Student: The target is hypoxanthine phosphoribosyltransferase from Sphingobacteriaceae: MNPETVTVADKSFKLMISAESIAERIKVIGEQINHDFADQKPVLIGILNGCFLFMADLVKEINVDCEIAFMKVSSYHGGMESKRVITEDYDLKMDVSNRHLIIIEDIVDTGNTMRFIVDKLTARNPASVSVATLLHKPDAMEQNLDLQYVAFKIENKFVVGYGLDYKGLGRNLNEIYQVVL

The starting nanobody, numbered sequentially along its chain, is: QVQLQESGGGLVQAGGSLRLSCAASERIRWLQVVGWFRQGPGKEREFAAAIVTYDGSTYYADSVKGRFTISRDNDKNTVYLQMNSLKPDDTAVYYCAADRAELLYGIDEEEEYDYWGQGTQVTVSS

Co-folded model of the target and the binder:
């Protein structure tokens, strides 16, 4: 069977993960979070921009009282000190001390960005910090991190779709595609 | 975290059968894959079988295909390995392993499984 192929900017990509598979995994992860955080009023913190589809679909599966917040970090400036002001009116002046935090991310590959975020949030004395990621590349991992909810473990290949981009494009694809070399 | 407990090992004559069990501390449908690995005397640990727990898809090493059957019981949070037509070469410590993520590669690679049991000895005498 030839997988479906799409073009994003100057590269070809072939289907890796269908929309149906993504939805099935999100349903299970939501169920786990509902069980694990019953009566704890977790704060779900989406890491923009890539989290947006995963976050949106995951929160539909959350049946416990929860709060929703967002962060954005720059990978170039995030390697030193990067603070982005989110200009959305409903964001964000939030005291997270003694709160149960769940970081929602599209992908953890080296873990460097996630290590930074976890350290930053931990310094604010939450009750707990958990990570939910749609994708993880175990072979690329450079950090010692606990990832409590992982939808898919994938090979160390470049991917686009469902929030993930190449050159700013492809985030709006309903499925996840891997690069054709 | 997830705890896995194997049982059902023992001594059996060649040609015989054993059924191994792996009980999980959390709901089995939250573990996307459960597998069995084995390590014979003086050998590296090797893949034997795996089941994708939510839909029942199964995978087998060539050395056990047709003789071993992996199955699940969601109500008991247990995965089973039925081992038939056992041979002396099947003598090993059998480990249950599991992962919460869907593995898009390496279902037969031990490095991809985050959770492991302590192992149960199977000895097949000639």
């Amino acid at each position: 069977m030839n997988p479906e192929t799409v073009t994003v900017a100057d590269k070809s990509f072939k289907l890796m993960i269908s929309a149906e598979s993504i939805a099935e995994r999100i349903k299970v992860i939501g169920e786990q979070i509902n069980h694990d955080f019953a009566d704890q009023k977790p704060v779900l913190i989406g890491i923009l921009n890539g989290c947006f589809l995963f976050m949106a679909d995951l929160v539909k599966e959350i049946n416990v009282d929860c709060e929703i917040a967002f962060m954005k970090v720059s990978s170039y400036h995030g390697g030193m000190e990067s603070k982005r002001v989110i200009t959305e009116d409903y964001d964000l002046k939030m005291d997270v001390s003694n709160r149960h935090l769940i970081i929602i991310e599209d992908i953890v590959d080296t873990g460097n960005t996630m290590r930074f975020i976890v350290d930053k949030l931990t310094a604010r004395n939450p009750a707990s910090v958990s990570v939910a990621t749609l994708l993880h590349k175990p072979d690329a991992m450079e950090q010692n991190l606990d990832l409590q909810y992982v939808a898919f473990k994938i090979e160390n290949k470049f991917v686009v779709g469902y929030g993930l981009d190449y050159k700013g494009l492809g985030r709006n694809l309903n499925e996840i595609y891997q690069v054709v070399l | 975290q997830v705890q896995l407990q194997e049982s059902g090992g023992g001594l059996v004559q060649a040609g015989g059968s054993l059924r191994l069990s792996c009980a999980a501390s959390e709901r089995i449908r939250w573990l996307q894959v459960v597998g069995w690995f084995r390590q014979g005397p003086g050998k590296e640990r090797e893949f034997a079988a795996a089941i994708v727990t939510y839909d029942g898809s199964t995978y087998y090493a060539d050395s056990v295909k047709g003789r071993f059957t992996i199955s699940r019981d969601n109500d008991k949070n247990t995965v089973y390995l039925q081992m038939n037509s056992l041979k002396p070469d099947d003598t090993a410590v059998y480990y249950c392993a599991a992962d919460r993520a869907e593995l898009l590669y390496g279902i037969d690679e031990e490095e991809e499984y985050d959770y492991w049991g302590q192992g149960t000895q199977v000895t097949v005498s000639s």

Tutor: All structures and outcomes here come from comparing computed predictions, not from measurement.

Student: In the binder's CDR1, Glu26 grazes the target's Gln32, and the binder's own Gln32 rests against target Arg25. Is the E26Y+Q32Y version a better binder?

Tutor: No, it is predicted to be poorer, so the starting sequence remains the baseline. Tyr26 only brushes target Gln32 and Asp36, and Tyr32 finds no lasting contact. Losing Arg25 may outweigh a new backbone hydrogen bond from binder Trp30 to target Gln32.

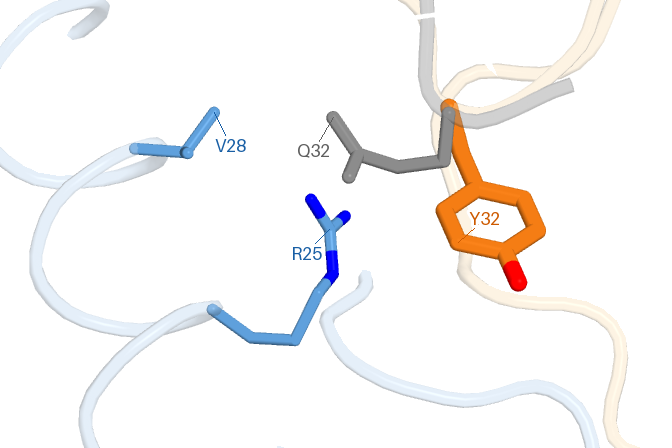
Q32Y near target Arg25 and Val28, with the old side chain gray, the new one orange and target residues blue. Here and below, any dashes link polar atoms that lie close in one sampled model; only those that persist from model to model count as bonds in the text.

Student: Binder Arg29 forms a salt bridge with target Glu31, while Leu104 in CDR3 nestles against target Met16, Ile17, Phe152 and Ile154. What does R29H+L104N do to binding?

Tutor: It impairs predicted binding. His29 hydrogen-bonds to Glu31 instead. Asn104 keeps the backbone bond to target Lys153, but of the hydrophobic patch it touches only Ile154. A polar amide probably suits that greasy surface poorly.

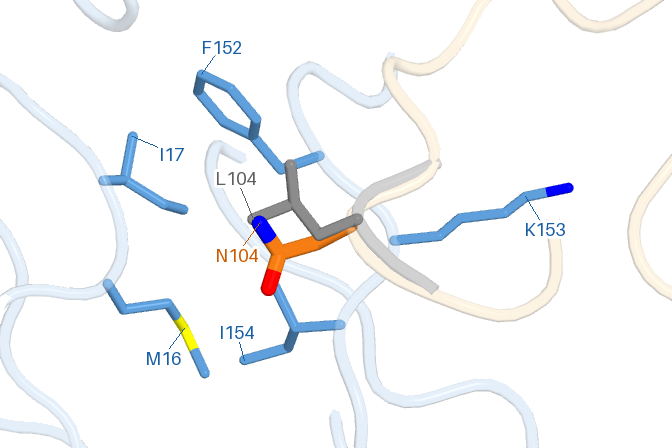
L104N beside target Met16, Ile17, Phe152, Lys153 and Ile154.

Student: R29L+Y54Q replaces that same arginine and CDR2's Tyr54, which has no stable contact. Does it leave binding better or worse?

Tutor: Neither; predicted binding is about equal, and the baseline stays. Both new residues just skim target Val28. The salt bridge to Glu31 appears dispensable.

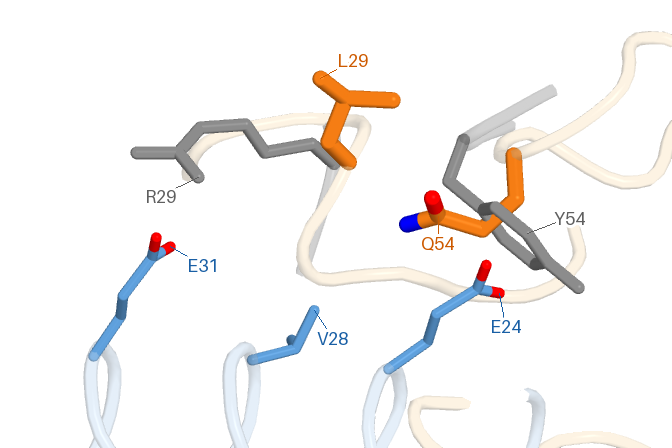
R29L+Y54Q near target Glu24, Val28 and Glu31.

Student: Binder Arg27 grazes target Glu31. In CDR3, Asp99 forms a salt bridge with target Lys153, and Arg100 hydrogen-bonds to the backbone of target Gln148. Is binding better after R27F+D99E+R100L?

Tutor: No, it is modelled as worse. Glu99 keeps the bridge and Phe27 brushes target His35, but Leu100 cannot bond to Gln148, and binder Trp30 lets go of Glu31. Those losses may contribute, though no single mutation can be blamed.

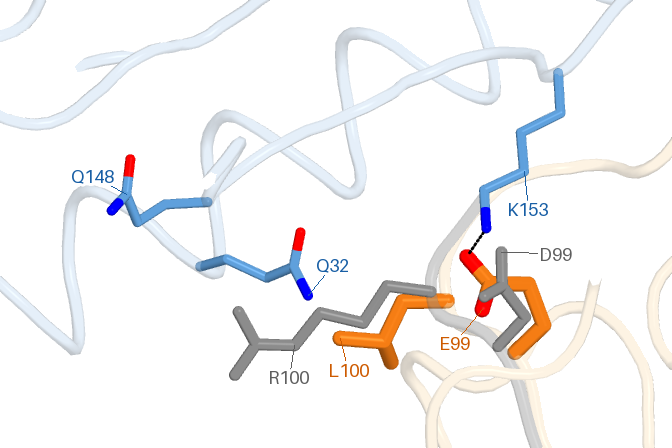
D99E+R100L with target Gln32, Gln148 and Lys153.

Student: Binder Tyr54 lacks a steady partner, and Glu112 in CDR3 sits near the like-charged target Asp139. Is Y54L+E112W likely to reinforce the interaction?

Tutor: Yes, it is predicted to, and this becomes the baseline. Trp112 keeps a backbone bond to target Lys153, lies against Pro138, Asp139, Lys153 and Ile154, and hydrogen-bonds to Asp139. Leu54 hardly reaches target Glu24. Trading repulsion for a broad ring probably helps, even though binder Tyr105 leaves Ile154 and binder Glu109 now approaches Asp139.

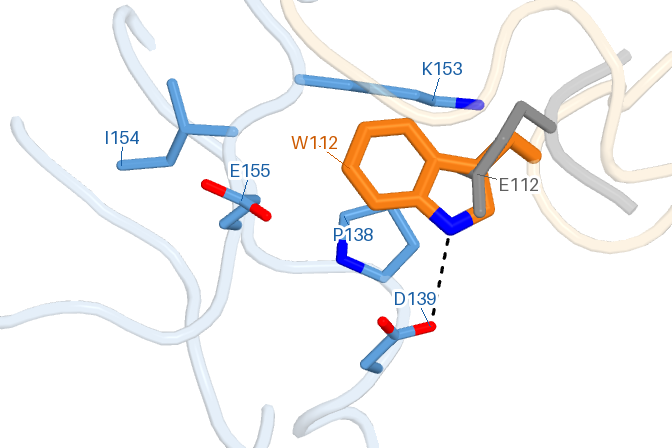
E112W among target Pro138, Asp139, Lys153, Ile154 and Glu155.

Student: Binder Glu102 pairs its backbone with target Ala151 and Lys153 and touches Phe152. Binder Leu103 leans on Lys153, and Glu109 faces Asp139. Is E102I+L103F+E109K a favourable change?

Tutor: Yes, the prediction is favourable, and all three carry forward. Ile102 retains those contacts and adds target Arg25, Phe103 stays against Lys153, and Lys109 forms a salt bridge with Asp139. Extra packing and turning repulsion into attraction are both plausible causes.

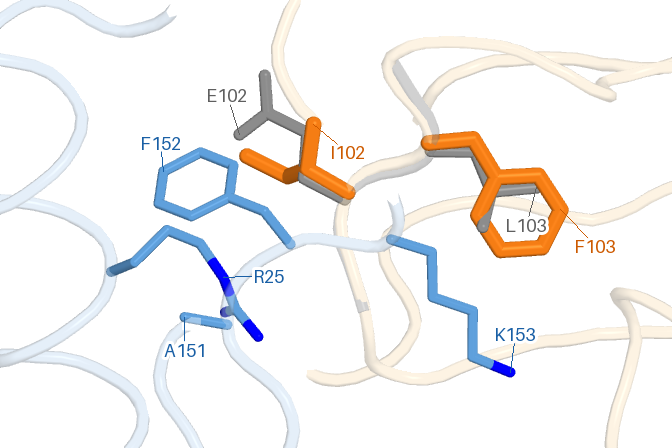
E102I+L103F beside target Arg25, Ala151, Phe152 and Lys153.

Student: So binder Ile102 touches Arg25 and Phe152, and Lys109 pairs with Asp139. Is the I102Y+K109H version a better binder than the baseline?

Tutor: No, they are computed to be on par, so the baseline stands. Tyr102 keeps Phe152 and the backbone pairing but leaves Arg25. His109 has no steady contact, and binder Leu104 slips off target Met16. The contacts do not explain why these losses cost so little.

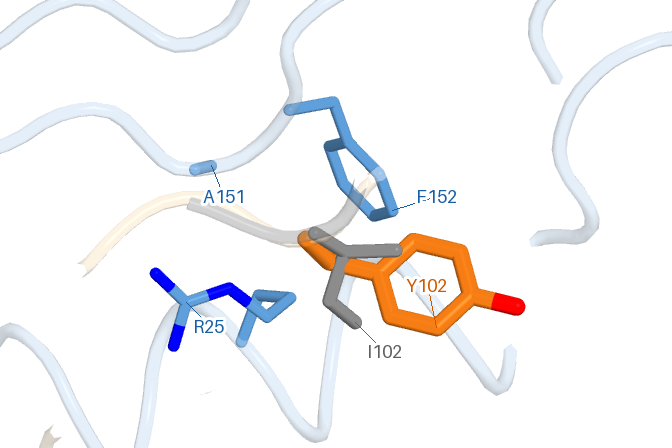
I102Y near target Arg25, Ala151 and Phe152.

Student: Binder Trp30 lies along target Glu31, Gln32 and His35, hydrogen-bonding to Glu31. Binder Asp99 pairs with Lys153, and Tyr105 touches target Glu155. How does W30F+D99N+Y105F affect binding?

Tutor: It greatly impairs predicted binding. Phe30 trades His35 for target Val28 and lacks the hydrogen bond, Asn99 scarcely reaches Lys153, and Phe105 retains Glu155. Neutralising the aspartate removes a salt bridge, a likely contributor.

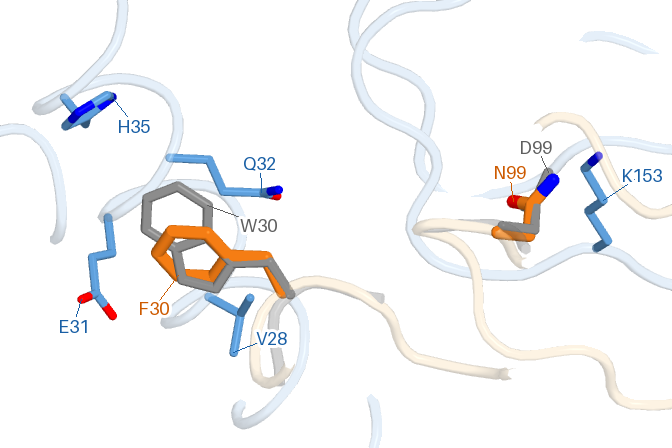
W30F+D99N with target Val28, Glu31, Gln32, His35 and Lys153.

Student: Binder Ile102 rests on Arg25 and Phe152, and Phe103 on Lys153. Does I102V+F103D leave binding better or worse?

Tutor: Far worse, by prediction. Val102 keeps its position's contacts, but Asp103 only grazes Lys153, and binder Leu104 loses target Met16 and Ile154. Position 103 seems to need nonpolar bulk against the lysine more than an opposite charge.

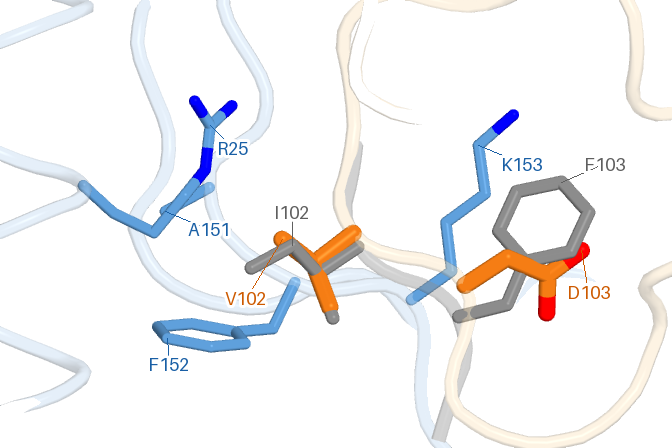
I102V+F103D beside target Arg25, Ala151, Phe152 and Lys153.

Student: Binder Trp30 covers the target helix at Glu31, Gln32 and His35, and binder Gln32 touches Arg25. Is binding better after W30N+Q32E?

Tutor: Not better; predicted binding is about unchanged, and neither mutation is kept. Asn30 touches target Val28 and hydrogen-bonds to target Gln32, while Glu32 forms a salt bridge with Arg25. These may offset the lost ring, or the ring may matter little.

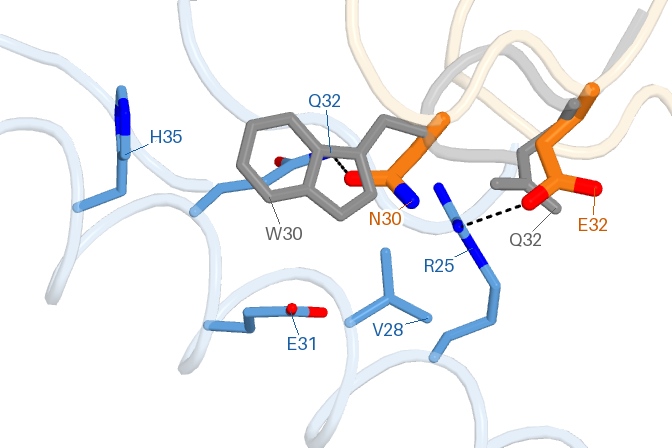
W30N+Q32E near target Arg25, Val28, Glu31, Gln32 and His35.

Student: Binder Arg100 hydrogen-bonds to target Gln148 and, through its backbone, Arg25. Binder Tyr105 leans on Glu155. Is R100Y+Y105G likely to reinforce the interaction?

Tutor: Yes, reinforcement is expected, and this is the new baseline. Tyr100 keeps only the Arg25 bond, and Gly105 hardly meets Glu155. Elsewhere, binder Arg27 gains a salt bridge to target Asp36 and Trp112 reaches Glu155, while binder Arg29 and Trp30 release Glu31. The benefit may be indirect, since the mutated residues' own contacts do not explain it.

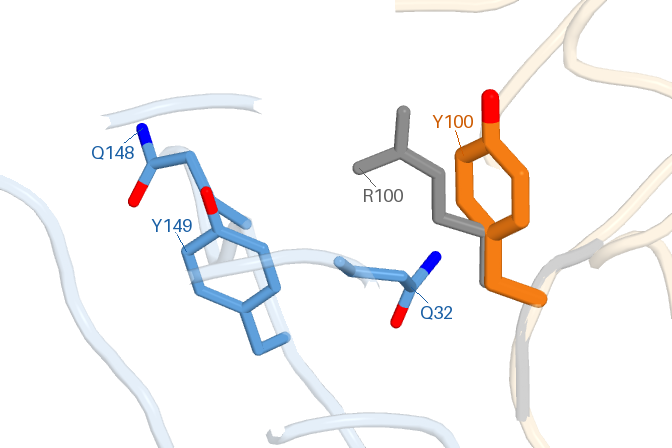
R100Y near target Gln32, Gln148 and Tyr149.

Student: Binder Asp99 still pairs with Lys153, and Ile102 sits against Arg25 and Phe152. Is D99E+I102L a favourable change?

Tutor: No, it is predicted to be strongly unfavourable. Glu99 loses the salt bridge, and Leu102 retains only its backbone bond to Lys153. Despite some new contacts elsewhere, the bridges to target Asp36 and Asp139 also go, as does binder Tyr100's bond to Arg25. Altered side-chain length and branching may unseat the loop.

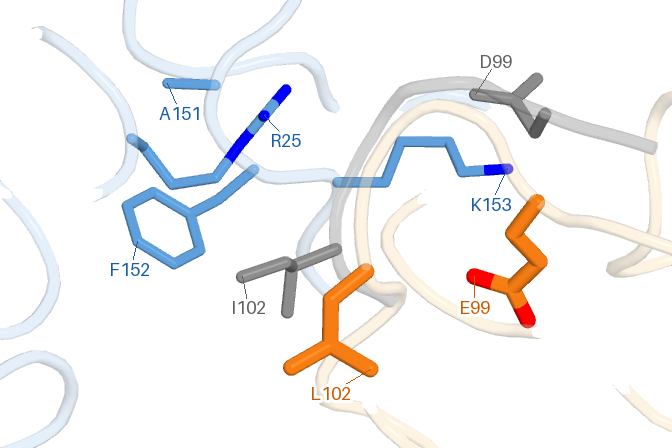
D99E+I102L beside target Arg25, Ala151, Phe152 and Lys153.

Student: Binder Gln32 touches Arg25, Leu104 covers target Ile17, Phe152 and Ile154, and CDR3's Asp114 forms a salt bridge with Lys153. Is the Q32D+L104I+D114Q version a better binder?

Tutor: No, it is modelled as much poorer. Asp32 gains a bridge to Arg25, and Ile104 keeps the patch and adds Met16. Gln114, however, abandons Lys153 and merely brushes target Leu147, making that lost charge pair the leading suspect.

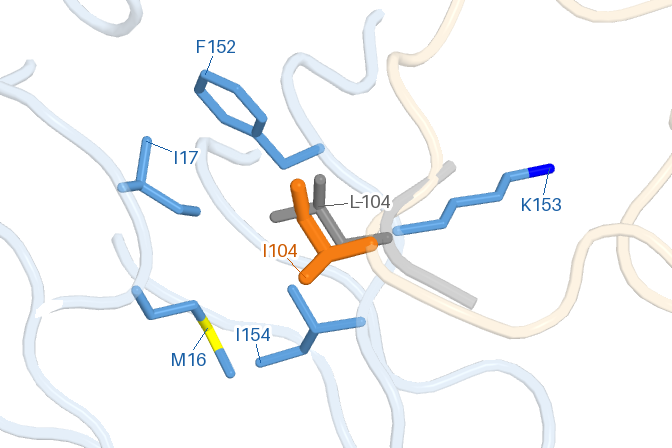
L104I among target Met16, Ile17, Phe152, Lys153 and Ile154.

Student: Binder Tyr100 bonds through its backbone to Arg25, and Leu104 occupies the hydrophobic patch. What is the effect of Y100Q+L104S on binding?

Tutor: It is expected to impair it. Gln100 adds hydrogen bonds to the target backbone at Gln148 and Val150 and touches Tyr149, but Ser104 loses Ile17 and Phe152. The added polar contacts apparently cannot replace that hydrophobic burial.

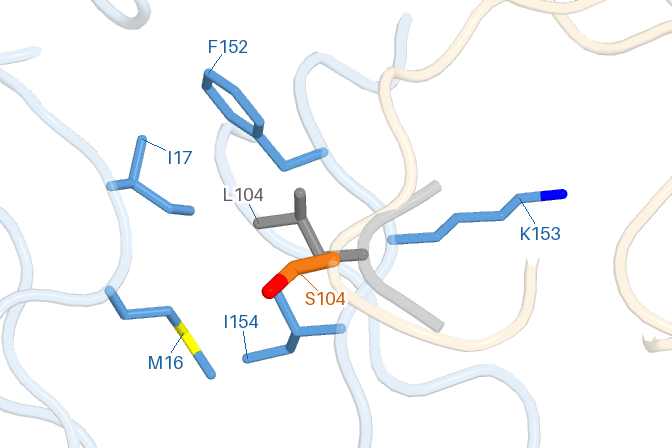
L104S beside target Met16, Ile17, Phe152, Lys153 and Ile154.

Student: D99N+I102L+L104A changes the binder's partners for Lys153, for Arg25 and Phe152, and for the hydrophobic patch. Does it leave binding better or worse?

Tutor: Worse, in the prediction. Leu102 preserves the isoleucine's contacts this time, but Asn99 loses the salt bridge, and Ala104 touches target Met16 and Ile17 while missing Phe152 and Ile154. Either loss could account for the result.

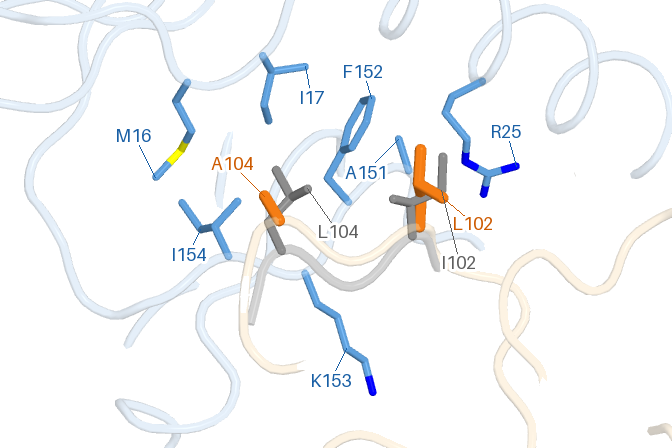
I102L+L104A with target Met16, Ile17, Arg25, Ala151, Phe152, Lys153 and Ile154.

Student: Binder Gln32 and Tyr100 both contact Arg25, and Ala101 tucks against target Val150, Phe152 and Lys153. Is binding better after Q32V+Y100D+A101V?

Tutor: No, predicted binding is worse. Asp100 and Val101 keep their positions' contacts, but Val32 only skims Arg25, and binder Asp99 sits less snugly on Lys153. The larger Val101 may crowd the loop, though its effect is not isolated.

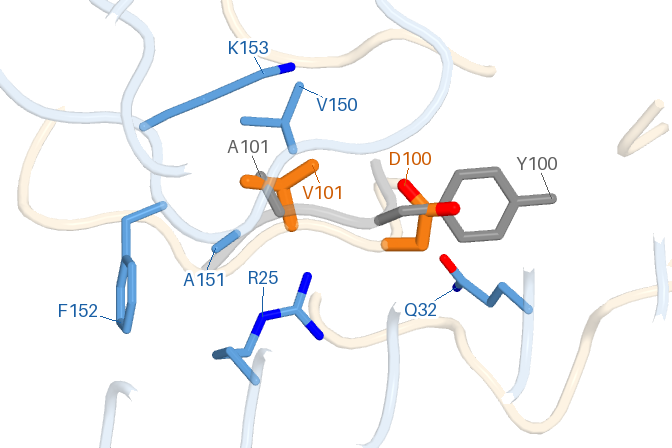
Y100D+A101V near target Arg25, Gln32, Val150, Ala151, Phe152 and Lys153.

Student: Which design is best overall?

Tutor: The one carrying Y54L+R100Y+E102I+L103F+Y105G+E109K+E112W. It is predicted to bind far better than the start, with a confidently modelled interface: QVQLQESGGGLVQAGGSLRLSCAASERIRWLQVVGWFRQGPGKEREFAAAIVTLDGSTYYADSVKGRFTISRDNDKNTVYLQMNSLKPDDTAVYYCAADYAIFLGGIDKEEWYDYWGQGTQVTVSS

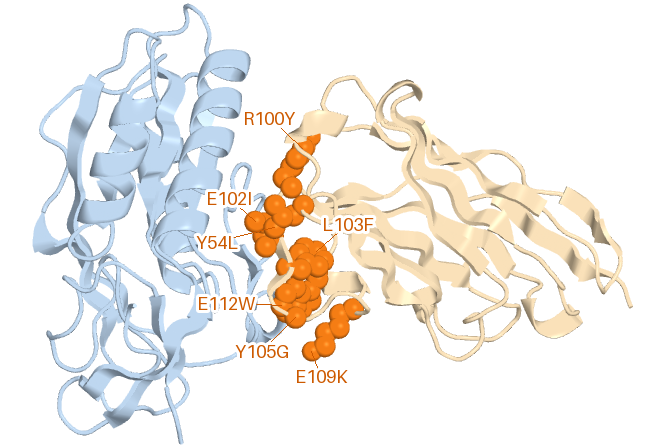
The whole final complex, with the target pale blue, the binder pale orange and side chains that differ from the start as orange spheres.

Student: What does this target want from a binder?

Tutor: The predictions favour a CDR3 whose backbone, at positions 102 and 104, pairs with the target at Ala151 and Lys153. Target Lys153 is the hub: binder Asp99 and Asp114 meet its charge, while small Ala101 and bulky Phe103 lie against it.

They also favour nonpolar side chains around that hub: binder Ile102 against target Arg25 and Phe152, with tyrosine apparently tolerated, Leu104 on target Ile17, Phe152 and Ile154, and Trp112 across target Pro138 and Asp139. Binder Lys109 complements Asp139, though that bridge seems optional. CDR1 looks more forgiving, especially in its contacts with target Glu31.

Designs fare worse in the predictions when they alter binder Asp99 or Asp114, put an acid at 103, or make 104 small or polar, and better when they replace the acids at 109 and 112. Because the mutations come in groups, each of these preferences remains an inference.